# Mutating a minibinder against a phage head-tail joining protein

The target is a phage head-tail joining protein from Paracoccaceae, possibly a single domain of it.

Target sequence: MAQTQGAPLSRGKELLIRDRLVTFERRAETGRNALNEPTFTWAEIGRSWGAVENLGAQEQVALQTEGMVAAVRVLVLDTPLARSVSLVDRIRVLGETWDLVGRGPHAVRRGIFAFTAARASPGVAP

Starting binder sequence: DEEDEEELEELLEIFMKFVRNQLKLIEKLEKNGENVKQLLEQLKEELDVYFKEFLEEFEDSSEEDLKKIAQAMQKAFQLWFKAYEKIR

All structures and outcomes here are computed predictions, not laboratory measurements.

## Step 1: Leu25→Lys and Leu47→Ile

In the binder's first helix, Leu25 rests against target Leu21, while Leu47, in the second helix, has no lasting target contact. With both mutations, predicted binding is stronger, and this becomes the best design so far.

Lys25 hydrogen-bonds to the backbone of target Asp19 and lies against target Trp49, while Ile47 stays out of the interface. Lysine probably suits the spot because its carbon chain can cover a ring while its amine reaches a carbonyl, though neither mutation is tested alone.

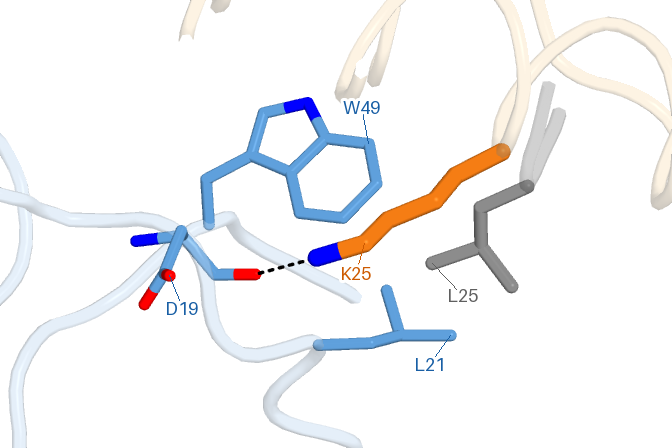
Leu25→Lys near target Asp19, Leu21 and Trp49, with the old side chain gray, the new one orange and target residues blue. These views use one predicted model apiece and draw its polar contacts as dashes; the discussion ignores those that don't recur across predictions.

## Step 2: Lys25→Arg and Ile26→Tyr

Binder Lys25 holds its new contacts with target Asp19 and Trp49, and its neighbor Ile26 also touches Trp49. The predicted effect is strongly negative, so both mutations are dropped.

No reliable bound arrangement emerges. Larger side chains may crowd the tryptophan, but either could be responsible.

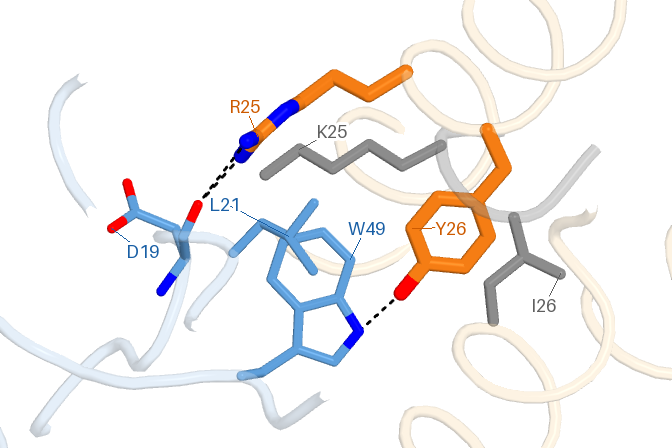
Lys25→Arg and Ile26→Tyr beside target Asp19, Leu21 and Trp49.

## Step 3: Leu11→Met and Glu46→Ser

Leu11, in the binder's first helix, contacts target Leu9 and Leu15. Glu46, in the second, forms a salt bridge with target Arg18 and touches target Leu77. Predicted binding is essentially unchanged, and the pair is not kept.

Met11 retains the Leu15 contact, and Ser46 hydrogen-bonds to Arg18. This suggests that a neutral polar partner can serve the arginine.

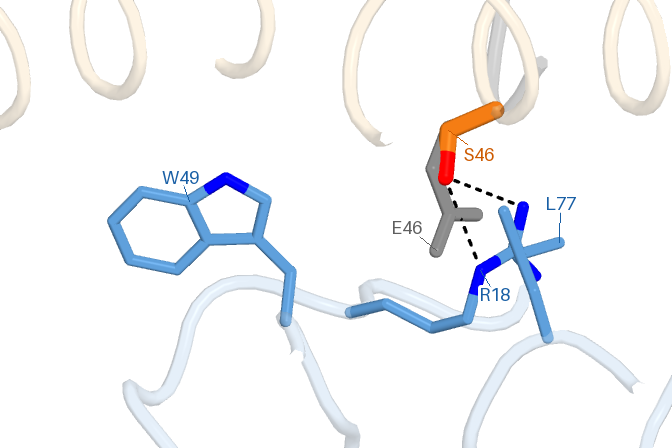
Glu46→Ser with target Arg18, Trp49 and Leu77.

## Step 4: Asp4→Gln and Gln22→Lys

Both positions lie in the binder's first helix, where Asp4 pairs with target Arg11 and Gln22 sits against target Asp19 and Trp49. This combination is computed to be highly unfavorable and is discarded.

The binder's placement becomes uncertain. Losing the salt bridge or bringing a positive charge near target Arg18 could each hurt, but no dependable contacts are available to decide.

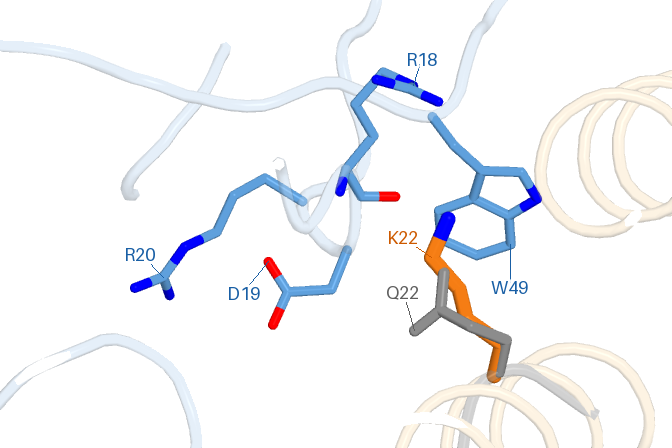
Gln22→Lys, overlaid on the earlier design's pose, with target Arg18, Asp19, Arg20 and Trp49.

## Step 5: Glu34→Tyr and Gln42→Phe

Glu34, in a binder loop, makes a salt bridge with target Arg47. Gln42, in the second helix, hydrogen-bonds to target Ser48 and the backbone of Trp49. Predicted binding is far weaker, and neither mutation stays.

The complex has no trustworthy geometry. Plausibly, this stretch of target strand needs polar partners, and the rings replace a charge pair and hydrogen bonds with bulk.

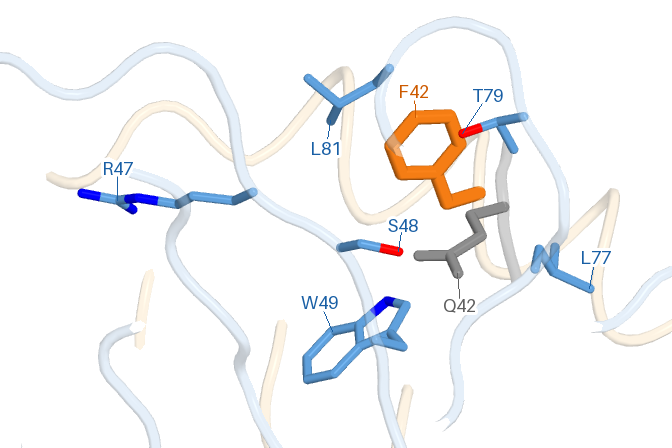
Gln42→Phe among target Arg47, Ser48, Trp49, Leu77, Thr79 and Leu81.

## Step 6: Glu7→Ala and Leu11→Gln

Early in the binder's first helix, Glu7 hydrogen-bonds to target Ser10, and Leu11 meets target Leu9 and Leu15. The predicted effect is negative, so the best design so far stands.

Ala7 loses contact, Gln11 touches only Leu9, and the binder shifts, breaking the hydrogen bonds from its Tyr50 to the backbone of target Leu16 and Arg18. The Ser10 bond also disappears in step 3 without apparent cost, so a polar glutamine among leucines is the likelier, though unproven, cause.

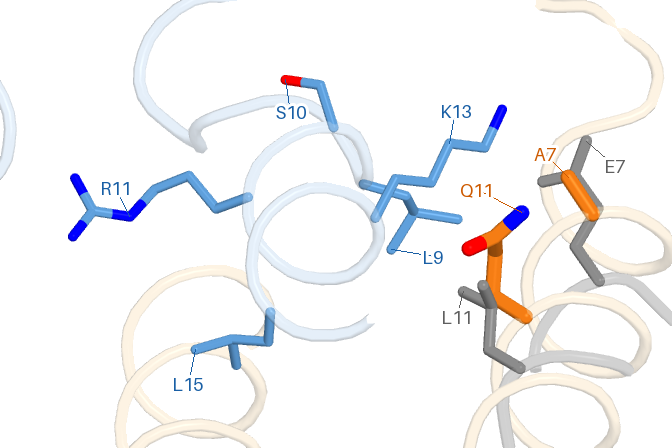
Glu7→Ala and Leu11→Gln along target Leu9, Ser10, Arg11, Lys13 and Leu15.

## Step 7: Glu34→Asp and Glu45→Gln

The binder's Glu34 pairs with target Arg47, and its Glu45, in the second helix, leans on target Leu77. The pair is computed to be roughly neutral and is left behind.

Asp34 preserves the salt bridge, while Gln45 only grazes target Leu77 and Thr79. A shorter acid seems sufficient at position 34.

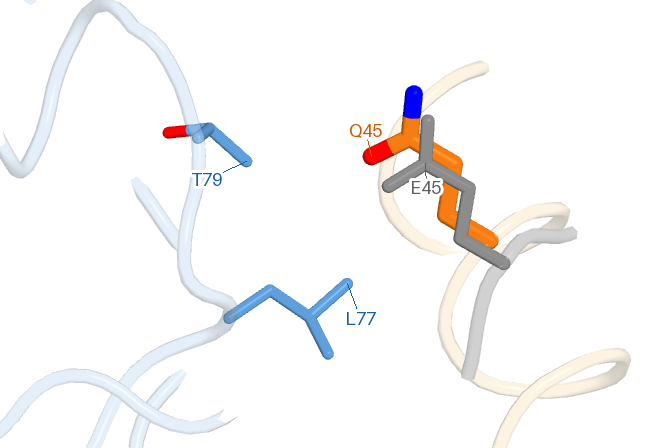
Glu45→Gln next to target Leu77 and Thr79.

## Step 8: Glu45→Asp and Tyr50→Phe

In the binder's second helix, Glu45 touches target Leu77, while Tyr50 hydrogen-bonds to the backbone of target Leu16 and Arg18 and lies against Leu16 and Ile17. Predicted binding is weaker, and the mutations are set aside.

Asp45 hardly reaches Leu77. Phe50, lacking a hydroxyl, loses the backbone bonds and settles on target Leu15, and binder Gln42 also loses its bonds to target Ser48 and Trp49. The missing hydroxyl is the likely cause, since position 45 tolerates glutamine in step 7.

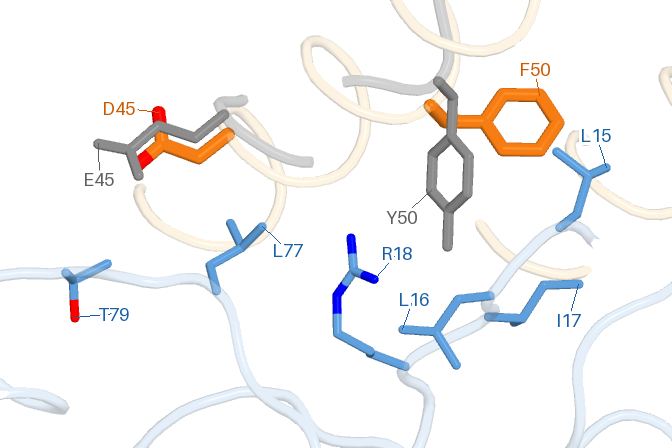
Tyr50→Phe and Glu45→Asp with target Leu15, Leu16, Ile17, Arg18, Leu77 and Thr79.

## Step 9: Glu7→Arg and Gln42→Asp

Binder Glu7 hydrogen-bonds to target Ser10, and binder Gln42 to target Ser48 and Trp49. Together the mutations are computed to be favorable, giving a new best design so far.

Arg7 reaches the backbone of target Lys13, whereas Asp42 merely brushes target Arg47 and Trp49. These contacts do not readily explain the gain, although a negative charge near Arg47 may help.

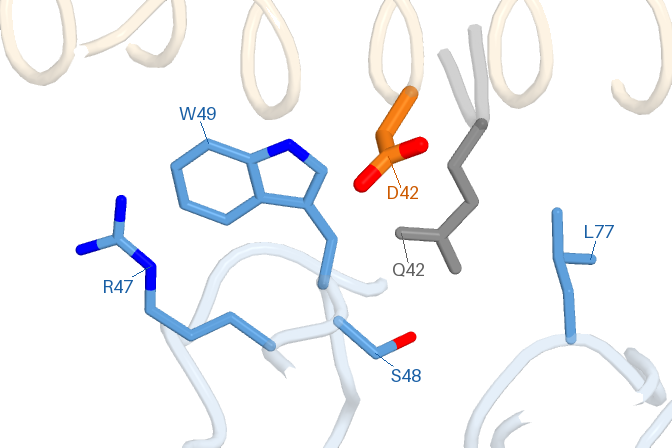
Gln42→Asp facing target Arg47, Ser48, Trp49 and Leu77.

## Step 10: Leu39→Phe and Leu43→Phe

In the binder's second helix, Leu39 nestles among target Leu21, Arg47 and Trp49, with a backbone hydrogen bond to Trp49, which Leu43 touches only lightly. Here the predicted effect is sharply negative, and both leucines are retained.

Phe39 contacts only Arg47, Phe43 has no stable contact, and binder Gln22 and Ile26 lose their hold on Trp49. The rings probably disrupt a close fit around the tryptophan, a reminder that more hydrophobic bulk need not improve packing.

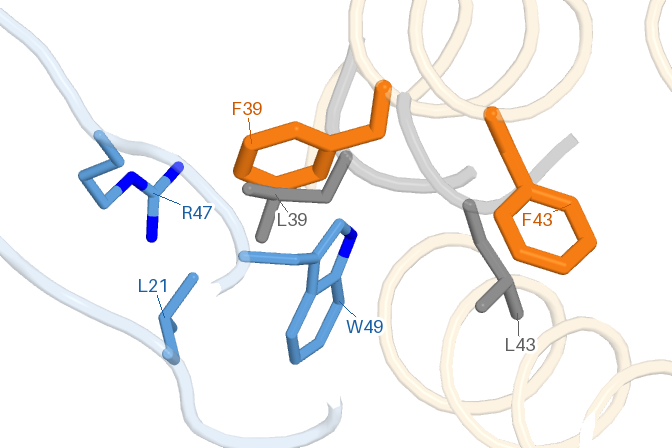
Leu39→Phe and Leu43→Phe around target Leu21, Arg47 and Trp49.

## Step 11: Lys25→Tyr and Ser61→Phe

Binder Lys25 bonds to the backbone of target Asp19, while Ser61, in a binder loop, makes no regular target contact. Predicted binding is much weaker, so the variant is dropped.

The binder cannot be placed with confidence. As in step 2, lysine gives way to something bulkier, suggesting limited room at position 25, but a second mutation again clouds the inference.

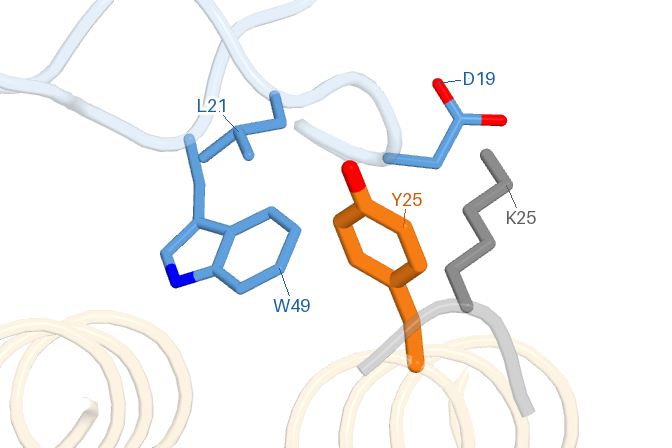
Lys25→Tyr near target Asp19, Leu21 and Trp49.

## Step 12: Asp4→Glu and Phe15→Leu

In the binder's first helix, Asp4 now touches target Leu9, and Phe15 skims target Leu15. The predicted effect is negligible, and the mutations are not adopted.

Neither new residue maintains a target contact, and binder Arg7 loses its bond to target Lys13. All these interactions therefore appear dispensable.

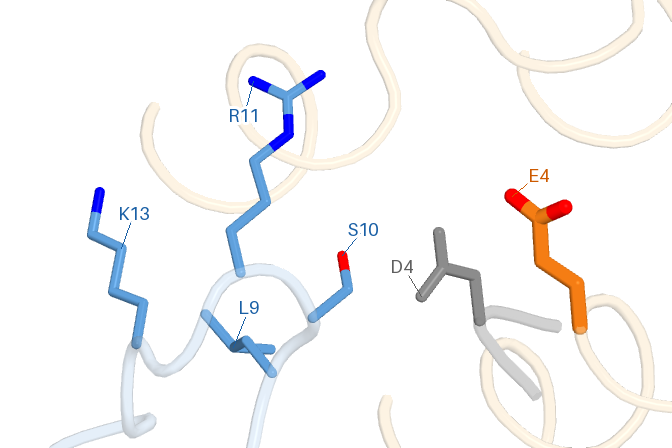
Asp4→Glu beside target Leu9, Ser10, Arg11 and Lys13.

## Step 13: Glu45→Lys and Glu56→Asp

Along the binder's second helix, Glu45 rests on target Leu77 and Glu56 just reaches target Arg110. Predicted binding stays about level, so the best design so far is unchanged.

Both replacements lose touch with the target. Since position 45 accepts even a charge reversal, it probably contributes little.

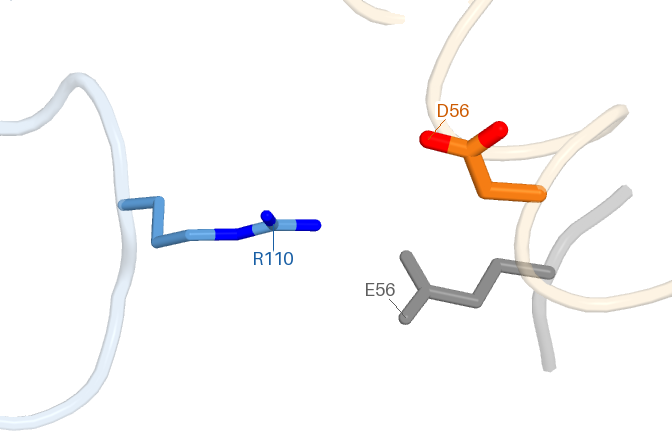
Glu56→Asp and target Arg110.

## Step 14: Gln22→His and Asp42→Glu

Binder Gln22 lies against target Asp19 and Trp49, and binder Asp42 has faint contact with target Arg47 and Trp49. The change is computed to be very unfavorable and is not carried forward.

His22 keeps the old contacts and adds a hydrogen bond to the backbone of target Arg18, while Glu42 bonds to target Ser48. Binder Phe18 loses contact with Asp19, but that hardly explains so large a decline. Extra hydrogen bonds do not guarantee better predicted binding.

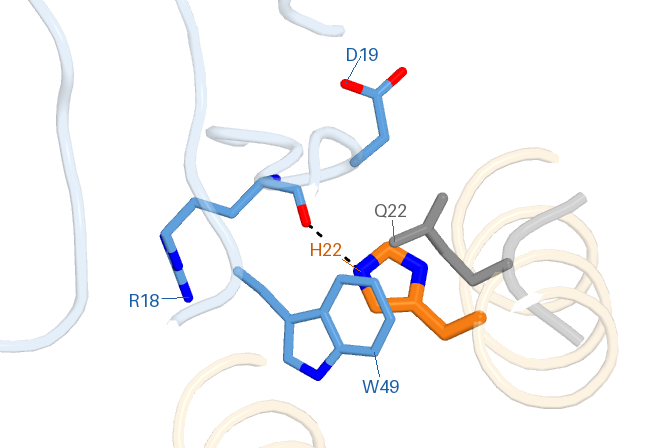
Gln22→His with target Arg18, Asp19 and Trp49.

## Step 15: Asn21→Arg and Glu46→Asn

Asn21, in the binder's first helix, has no persistent target contact. Binder Glu46 forms a salt bridge with target Arg18 and touches target Trp49 and Leu77. The predicted effect is positive, making this the best design so far.

Arg21 lightly touches target Asp19, and Asn46 hydrogen-bonds to Arg18 while staying against Leu77. Binder Phe18, Lys25 and Gln38 gain contacts with target Arg18, Trp49 and Arg47, respectively. The helices may sit more snugly, though neither mutation can take sole credit.

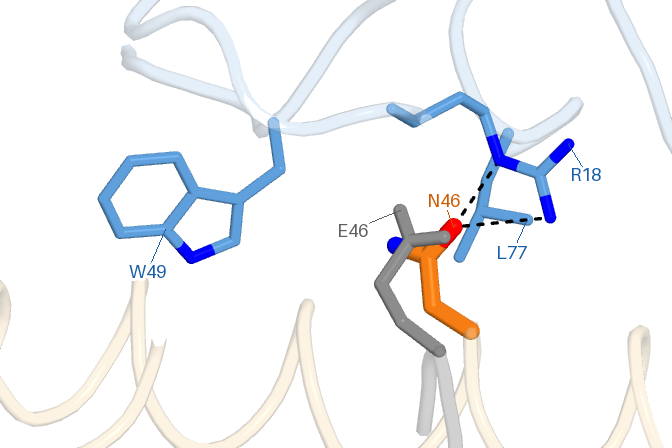
Glu46→Asn among target Arg18, Trp49 and Leu77.

## Step 16: Glu57→Tyr and Glu59→Ala

Glu57, late in the binder's second helix, grazes target Leu9, Ser10 and Gly12, while Glu59, in the following loop, is clear of the target. Predicted binding is far weaker, and both glutamates stay.

The binder docks differently, with Tyr57 against target Leu77, Asp78, Thr79 and Gly111. An exposed aromatic ring may encourage this alternative arrangement.

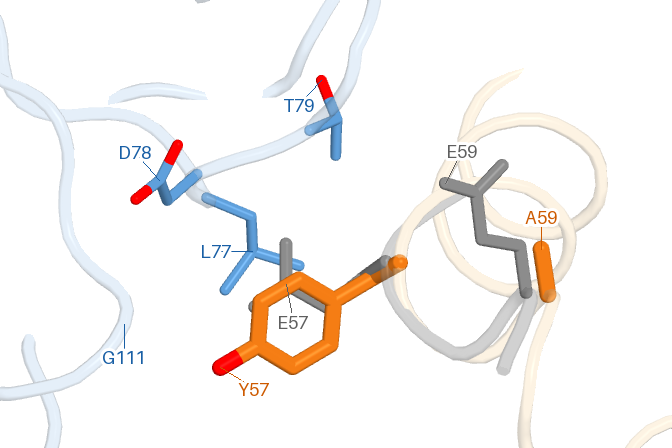
Glu57→Tyr and Glu59→Ala, with the earlier binder overlaid on the variant's pose, near target Leu77, Asp78, Thr79 and Gly111.

## The final design

The best design overall comes from step 15 and carries Glu7→Arg, Asn21→Arg, Leu25→Lys, Gln42→Asp, Glu46→Asn and Leu47→Ile. Its predicted binding is far stronger than the starting binder's, and its interface is modelled with confidence. In this complex, binder Asp42 hydrogen-bonds to target Ser48 and the backbone of Trp49.

Final binder sequence: DEEDEERLEELLEIFMKFVRRQLKKIEKLEKNGENVKQLLEDLKENIDVYFKEFLEEFEDSSEEDLKKIAQAMQKAFQLWFKAYEKIR

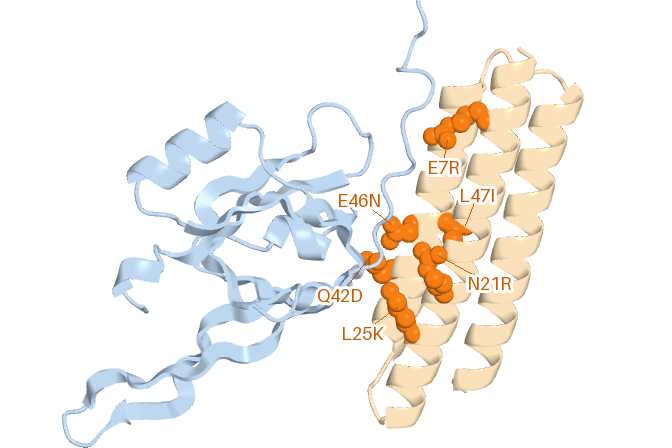
The final complex, with the target pale blue, the binder pale orange and side chains that differ from the start as orange spheres.

## What this target wants from a binder

The predictions favor a binder that grips both the target's Leu15–Asp19 loop and its Arg47–Trp49 strand, although paired mutations make single-position preferences tentative.

At the loop, they favor binder Tyr50 for backbone hydrogen bonds, nonpolar residues at 11, 14, 18 and 54, and Lys25 linking target Asp19 to Trp49. A neutral polar residue at binder position 46 can serve target Arg18.

At the strand, they favor aliphatic binder Ile26 and Leu39 against target Trp49, an acid at 34 for target Arg47, and aspartate at 42. Binder Gln22 is worth keeping, while position 45 appears permissive.

The predictions disfavor variants that put aromatic rings at binder positions 25, 26, 34, 39, 42, 43 or 57, make position 11 polar, or remove the hydroxyl of Tyr50.